# Reading a Two-Helix Binder on the DUF3802 Domain

The target is a DUF3802 domain-containing protein from Gammaproteobacteria.

Target sequence: MRQTSVADTLREYLSLLELLDDAYWESGTMEHKDMLYDILSILNQEVAEINKLKRDDHHYPYEVMTEGMRRIVPRLERLDEQREAVILRTQTLTDFRDIVSSVMAILEAQLNP

Starting binder design: MSFSSNSFHEALIIMRILKGARYLKEGGGPDKEDFKYFLYRLRKDNPNDKIIQELIEEELKEL

Computed backbone of the complex, before any changes:
């Protein structure tokens, strides 16, 4: 499978962060808030590590940097299964499907799916 | 405030705190207890980040 660049990966992760942060504040139950908080925390740590790379290195293939991110797929799968209950605004839900699909593709290339 | 290699991490966390505070003031989002819970989790998860700690304490004081 073709590997995504660091730059493109960062763009997708930041998009997911922004979307899930909105979902966090809009979610109606503490269970959903905890699920989103955990995913947001994992993404924040990975994005922070990516941001430490030199700007000139952003064209190289991305490789997962944190243990949390290596283990994120089950959490994203659970979120995706519950997306209509967790993500209440229709526009956010539409954007979610596209972004999560892209993130899962990036992760599958890294984790030998 | 000093800049550090963690400035991007801090910026993202600060933005999340400020967005939560805005949702609280505007209504229709978290209530006070939900926002407190969020701040407590962040405080626990970022124990060595003085900037985040100080912002959280300031926000908690205003509640």

Everything below is computed: the structures are modelled, and a structure prediction model's interface score, not a laboratory assay, decides whether a swap counts as a gain or a loss.

## Both helices: Lys19, Leu42, Phe8, Gly20, Leu12 and Phe38

The first trial makes two swaps in the starting design, Lys19→Ser + Leu42→Asp. The double variant is far less likely to bind, by the model. In the starting design, the binder's Lys19, on helix 1, forms salt bridges with the target's Asp21 and Asp22 and lies against its Trp25. Leu42, on helix 2, rests on the target's Tyr37. With both changed, the model no longer settles on a placement for the binder, so no new contacts can be read. Serine carries no charge to offer the two aspartates, and aspartate is a poor replacement for a greasy leucine beside an aromatic ring; either loss could plausibly matter, and the trial cannot divide the blame. The starting design remains the current lead.

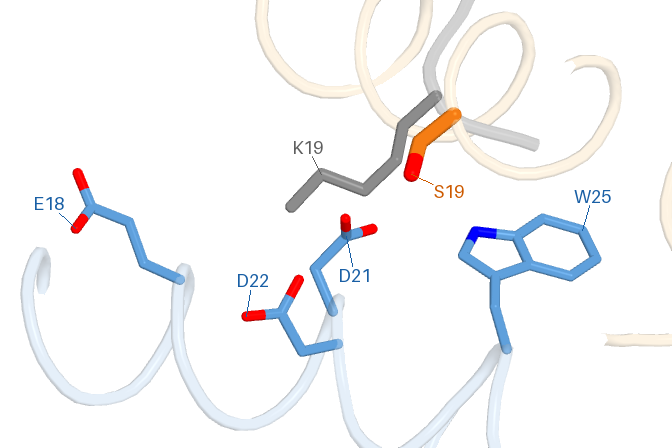
Lys19→Ser on the binder's helix 1, with the old side chain in gray, the new one in orange and the target's Glu18, Asp21, Asp22 and Trp25 in blue. Dashes in these pictures mark polar contacts in a single prediction; the discussion ignores those that don't recur across predictions.

Next comes a single swap near the start of helix 1, Phe8→Asn. It is computed to be unfavorable. Phe8 sits against the target's Val47 and Asn51; Asn8 still touches Asn51 but loses Val47. The likely reason is polarity, since asparagine has little to offer a hydrophobic valine. Phe8 stays.

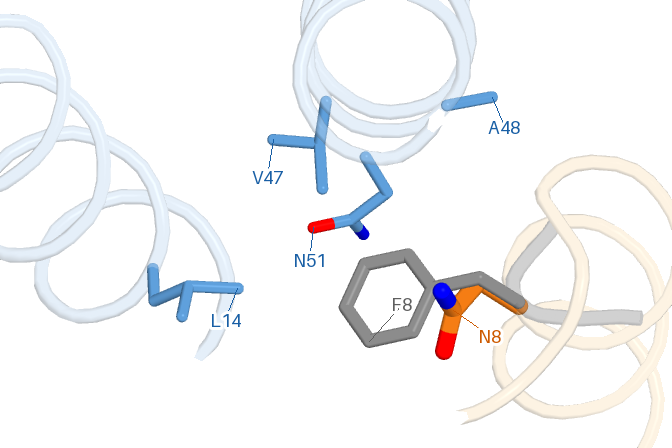
Phe8→Asn beside the target's Leu14, Val47, Ala48 and Asn51.

Further along helix 1, the swap is Gly20→Met. This one is expected to hurt badly. Gly20 makes only slight contact with the target's Trp25, and with methionine there the model finds no dependable placement. A glycine close to a large target side chain often marks a spot with little spare room, so the added bulk is a reasonable suspect. Gly20 is kept.

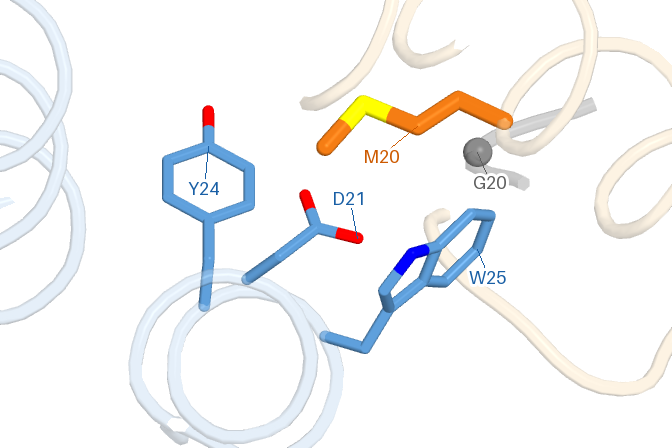
Gly20→Met close to the target's Asp21, Tyr24 and Trp25.

The following trial pairs a swap on each helix, Leu12→Met + Phe38→Leu. Together they make an expected weaker binder. Position 12 touches the target's Asn44 before and after, and position 38 touches Tyr24, Trp25 and Tyr37 before and after. Around them, the binder's Arg16 gains contact with Trp25, while its Phe8 loses Asn51 and its Tyr23 loses a hydrogen bond to Glu26. Leucine cannot offer the aromatic face that phenylalanine presents to three target rings, which may contribute, but the two swaps are not separated. Neither is carried forward.

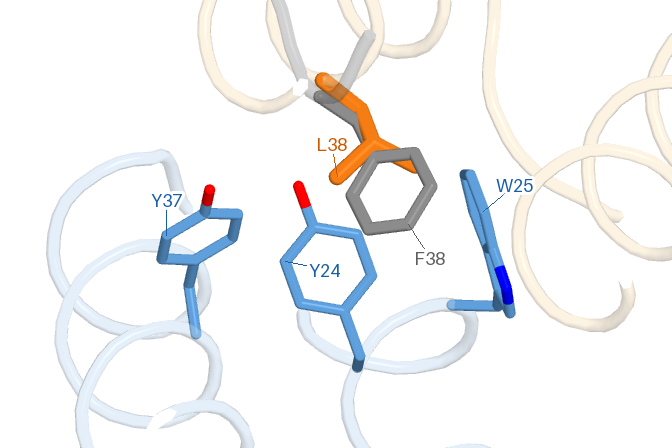
Phe38→Leu on helix 2, facing the target's Tyr24, Trp25 and Tyr37.

## The loop and the middle of helix 1: Pro30 and Met15

In the loop joining the helices, the swap is Pro30→Thr. Predicted affinity increases. Both residues rest on the target's Trp25, so the direct contact is kept; the one listed addition is that the binder's Tyr23 now also lies against Glu26. That is a thin basis for an explanation, and the contacts do not settle why threonine does better. Thr30 joins the design, which becomes the current lead.

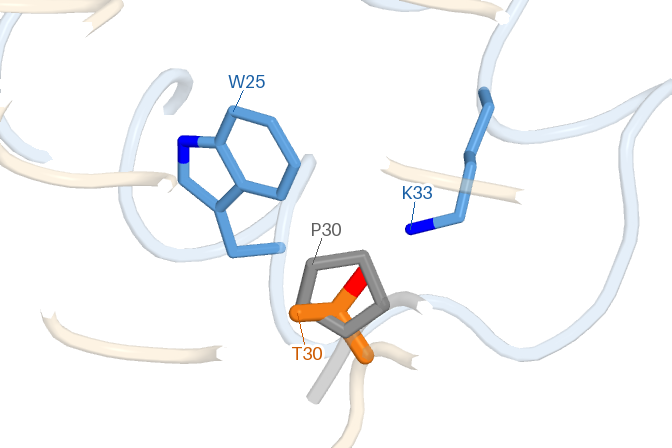
Pro30→Thr in the binder's loop, near the target's Trp25 and Lys33.

With Thr30 in place, the next swap is Met15→Arg on helix 1. The variant is more likely to bind, by the model. Met15 has no lasting contact with the target, whereas Arg15 forms a salt bridge with Glu18, and the binder's Lys19 picks up a salt bridge with the same glutamate. The inference is one of charge: this face of the target is rich in acidic residues, and a basic side chain suits it better than a neutral one. Arg15 joins Thr30 in the current lead.

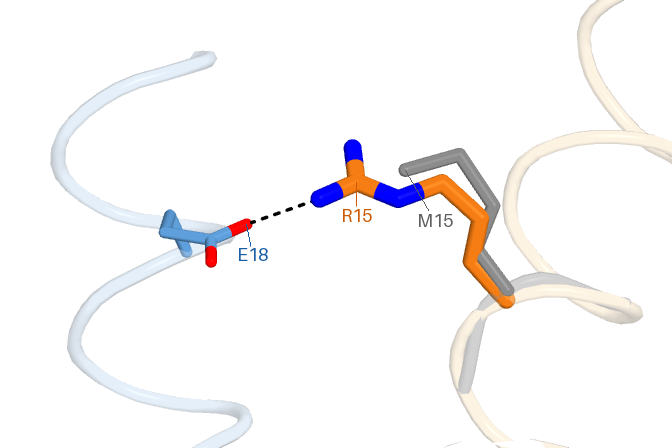
Met15→Arg on helix 1, with the target's Glu18.

## Arg16, Gly29 and the start of helix 2

Now two swaps arrive together, Arg16→His on helix 1 + Gly29→Tyr in the loop. The pair is expected to be a much weaker binder. In the current lead, Arg16 lies against the target's Asp21 and Leu40, and Gly29 lightly meets Trp25. The variant has no trustworthy placement, so its contacts cannot be compared. A large ring in place of glycine and a shorter, less basic side chain in place of arginine are both plausible causes, and this trial alone cannot rank them. Both original residues stay.

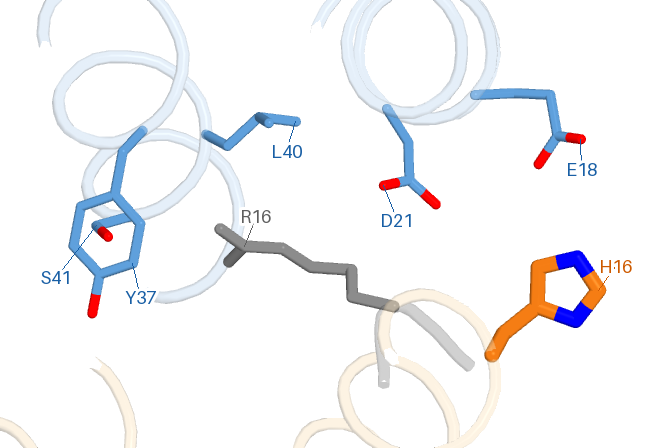
Arg16→His laid onto the earlier design's pose, with the target's Glu18, Asp21, Tyr37, Leu40 and Ser41.

At the start of helix 2, the trial combines Asp34→Ile + Phe35→Leu. The result is computed to be strongly unfavorable. The binder's Asp34 sits against the target's Lys33, and its Phe35 against Trp25; after the swaps, the predicted placement is lost. Isoleucine gives up a negative charge beside a lysine, which is a likely weakness, though Phe35 changes at the same time. The current lead is unchanged.

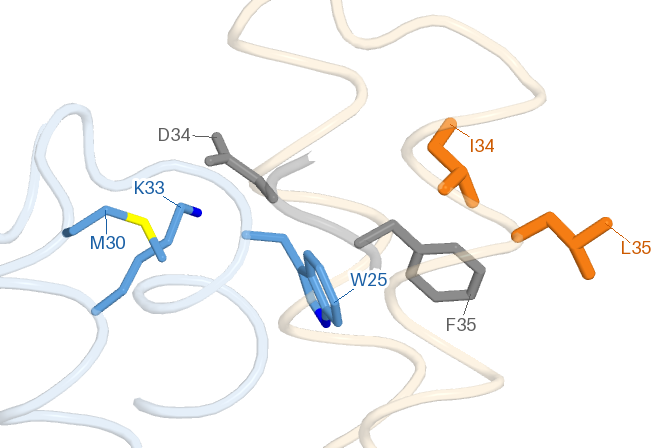
Asp34→Ile + Phe35→Leu laid onto the earlier design's pose, near the target's Trp25, Met30 and Lys33.

Arg16→His then appears by itself. Predicted affinity decreases, plainly though not drastically. His16 is far from idle: it hydrogen-bonds to the target's Asp21 and Trp25, and touches Asp21, Tyr24 and Trp25. But contact with Leu40 goes, and the charges nearby rearrange. The binder's Arg15 trades Glu18 for Asp21, and its Lys19 loses its salt bridges with Glu18 and Asp21. Histidine is usually less positively charged than arginine, which may make it a poorer match for this acidic surface. Arg16 stays.

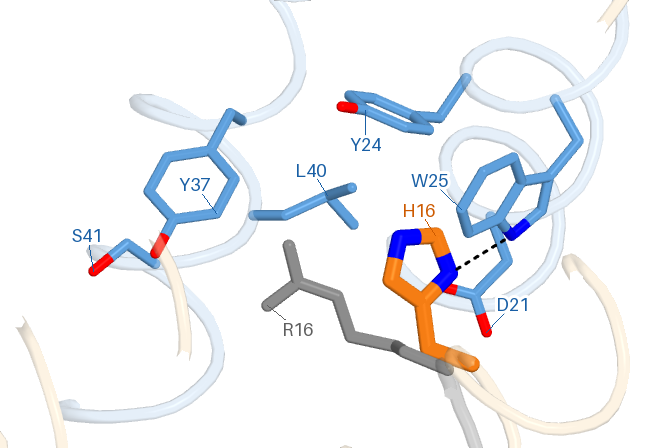
Arg16→His among the target's Asp21, Tyr24, Trp25, Tyr37, Leu40 and Ser41.

Phe35→Leu also gets a trial of its own. It is expected neither to help nor to hurt: the model ranks it level with the current lead. Either side chain rests on the target's Trp25, and both are hydrophobic, which probably explains the tolerance. With no gain to bank, Phe35 is retained.

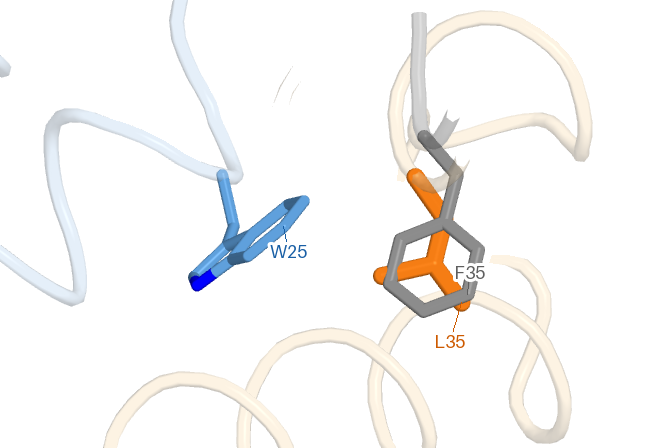
Phe35→Leu against the target's Trp25.

## Gly29, Gly20 and the binder's two ends

The next pair is Gly29→Tyr in the loop + Asp49→Ser in a loop near the binder's other end. By the model, the double variant is far less likely to bind. Gly29 only grazes the target's Trp25 and Asp49 has no steady partner, so little direct contact is at stake, yet no reliable placement remains. Tyrosine's bulk is the more obvious suspect, but the pairing leaves that open. Neither swap is adopted.

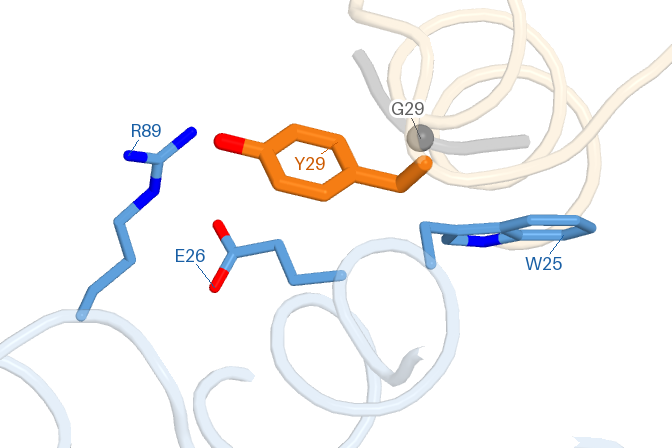
Gly29→Tyr laid onto the earlier design's pose, near the target's Trp25, Glu26 and Arg89.

Another pair follows, Ser4→Asp ahead of helix 1 + Gly20→Lys within it. This too is expected to hurt badly. Ser4 has no steady contact with the target and Gly20 has only a slight one with Trp25; the variant's placement cannot be trusted. Lysine, like methionine before it, puts a long side chain where glycine had almost none, so crowding again fits, with Ser4→Asp as an unseparated companion. The current lead holds.

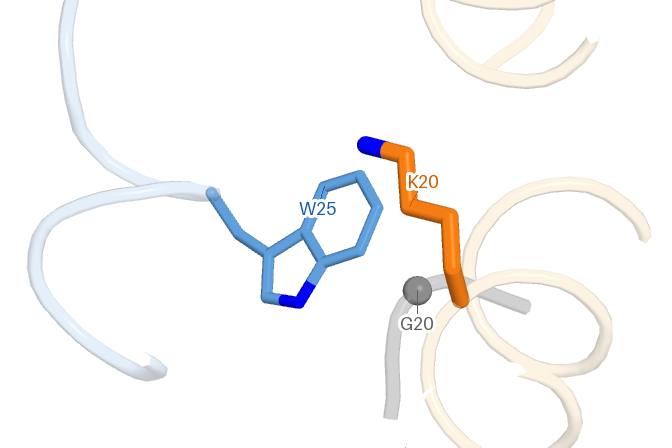
Gly20→Lys beside the target's Trp25.

Gly29→Tyr now stands alone. It is computed to be strongly unfavorable even so, and once more the model gives no dependable placement. This isolates the loop position: tyrosine there is enough for a large predicted loss, without help from Arg16→His or Asp49→Ser. Size is the simplest inference, since glycine is the smallest residue and tyrosine among the largest. Gly29 stays.

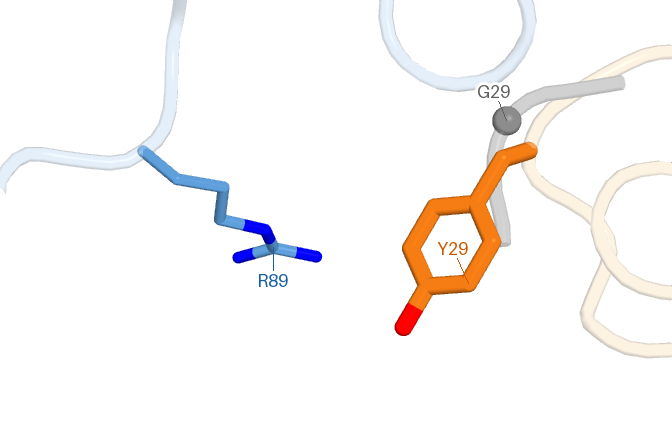
Gly29→Tyr laid onto the earlier design's pose, with the target's Arg89.

## Ser5, Arg16 and Asp34

Two helix 1 swaps come next, Ser5→Lys + Arg16→Ala. Predicted affinity drops sharply. Position 5 touches the target's Lys52 before and after, though lysine now sets two positive charges near each other. Arg16's contacts with Asp21 and Leu40 shrink to a light brush of Ala16 against Asp21 and Trp25. The salt bridges from Arg15 and Lys19 to Glu18, and from Lys19 to Asp21, vanish as well. Alanine lacks both the reach and the charge of arginine, a likely part of the loss, but the share due to Ser5→Lys is unknown. Both swaps are dropped.

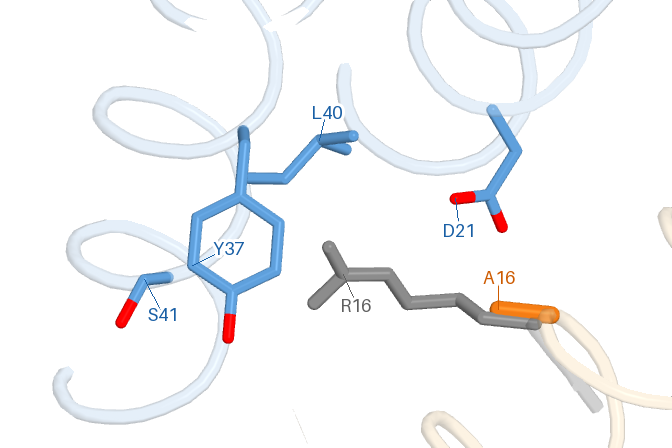
Arg16→Ala near the target's Asp21, Tyr37, Leu40 and Ser41.

Asp34→Ile is then made without any partner. The variant is expected to be a much weaker binder. The binder's Asp34 lies against the target's Lys33, and once isoleucine replaces it no clear placement survives. Phe35→Leu is therefore not needed for the large loss seen when the two were combined. Opposite charges suit each other here, and a purely hydrophobic side chain gives that up, which is the likeliest reading. Asp34 is kept.

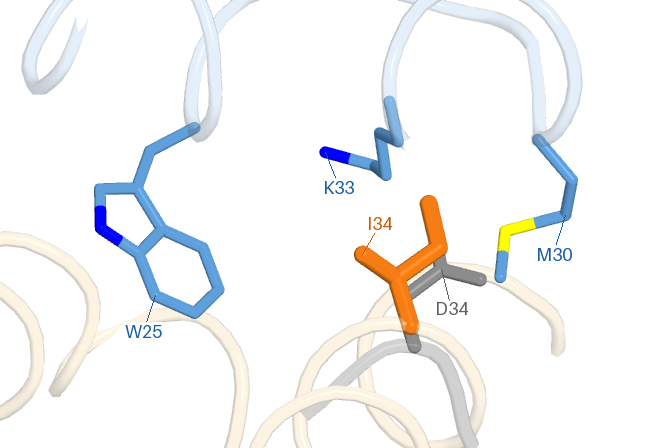
Asp34→Ile laid onto the earlier design's pose, with the target's Trp25, Met30 and Lys33.

## The start of helix 1, the loop and Arg16

This trial joins Phe8→Leu on helix 1 + Gly28→Thr in the loop. Together they are expected to help. Leu8 keeps both of Phe8's partners, Val47 and Asn51, while Thr28 adds a faint touch on Arg89 to the one on Trp25. Elsewhere, the backbone of Ser4 gains a hydrogen bond to Asn51, and Leu12 reaches Leu14. Arg15 moves its salt bridge from Glu18 to Asp21, and Lys19 loses those to Glu18 and Asp21. Leucine stays hydrophobic, which fits beside valine, but the credit cannot be divided. Both swaps join Thr30 and Arg15 in the current lead.

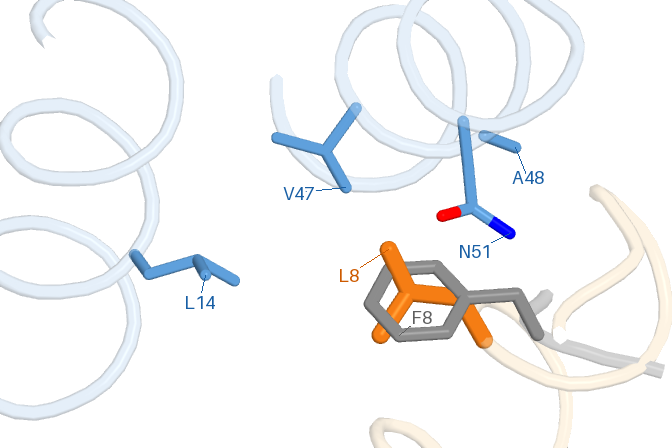
Phe8→Leu beside the target's Leu14, Val47, Ala48 and Asn51.

From that lead, the trial is Ser5→Asn + Arg16→Leu. The model computes a strongly unfavorable change. Arg16 now has a salt bridge with Asp21, a hydrogen bond to Asn44, a backbone hydrogen bond to Trp25, and contact with Asp21, Trp25 and Leu40. Leu16 keeps the backbone bond and the touches on Asp21 and Trp25, but loses the rest. Asn5 meets Ala48 and Lys52 more loosely than Ser5 did, and Ser4's bond to Asn51 disappears. Losing arginine's charge beside an aspartate is a probable cause, with Ser5→Asn still entangled. The current lead stands.

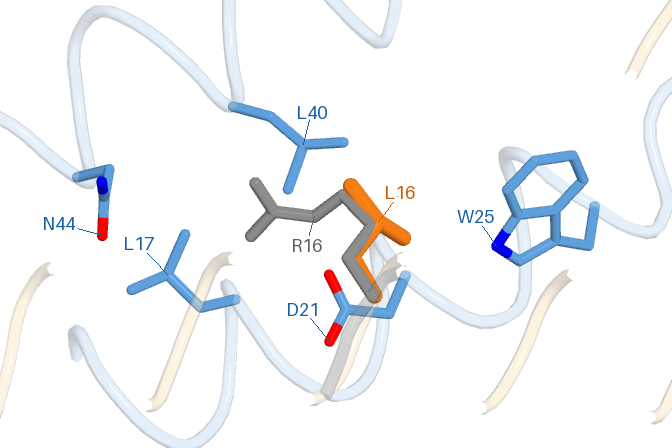
Arg16→Leu among the target's Leu17, Asp21, Trp25, Leu40 and Asn44.

## The finished interface

The best design overall is the starting sequence with Phe8→Leu, Met15→Arg, Gly28→Thr and Pro30→Thr. It is far more likely to bind than the starting design, by the model, and its predicted interface is confident.

Final binder design: MSFSSNSLHEALIIRRILKGARYLKEGTGTDKEDFKYFLYRLRKDNPNDKIIQELIEEELKEL

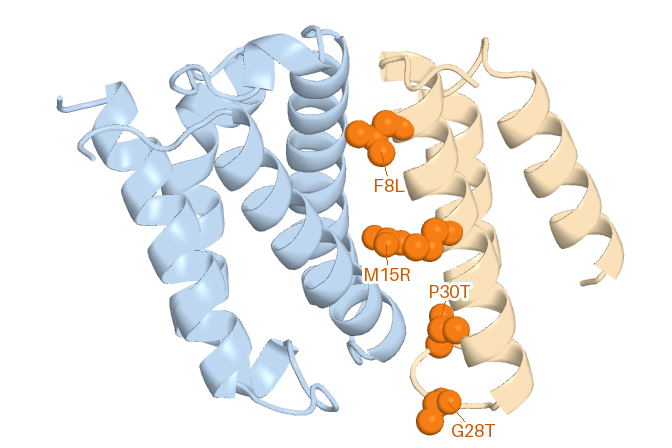
The whole final complex, with the target in pale blue, the binder in pale orange and the side chains that differ from the start as orange spheres.

## What this target wants from a binder

The predictions favor a basic stripe on helix 1 facing the target's acidic residues. Position 16 calls for arginine: histidine alone is predicted to be worse, and alanine and leucine fare far worse, though each of those came with a change at Ser5. Arginine at 15 is favored over methionine. Its partner shifts between Glu18 and Asp21, so the positive charge seems a safer guide than any single salt bridge. Lys19 fits the same pattern, but its only swap was paired with one at Leu42.

Near the start of helix 1, position 8 should be hydrophobic to meet Val47. Asparagine is disfavored, while leucine is acceptable at the least, its gain being shared with Thr28. On helix 2, the binder's Asp34 should keep its negative charge beside Lys33. Position 35 takes phenylalanine or leucine against Trp25. Phe38, among three target rings, is best left aromatic, with some doubt because its swap was paired.

In the loop, threonine is favored at 30. What to avoid most clearly is bulk at two glycines: tyrosine at 29 and methionine at 20 are each predicted to be very damaging alone. Contacts with the target are slight at both places, a reminder that a residue can matter greatly while touching little.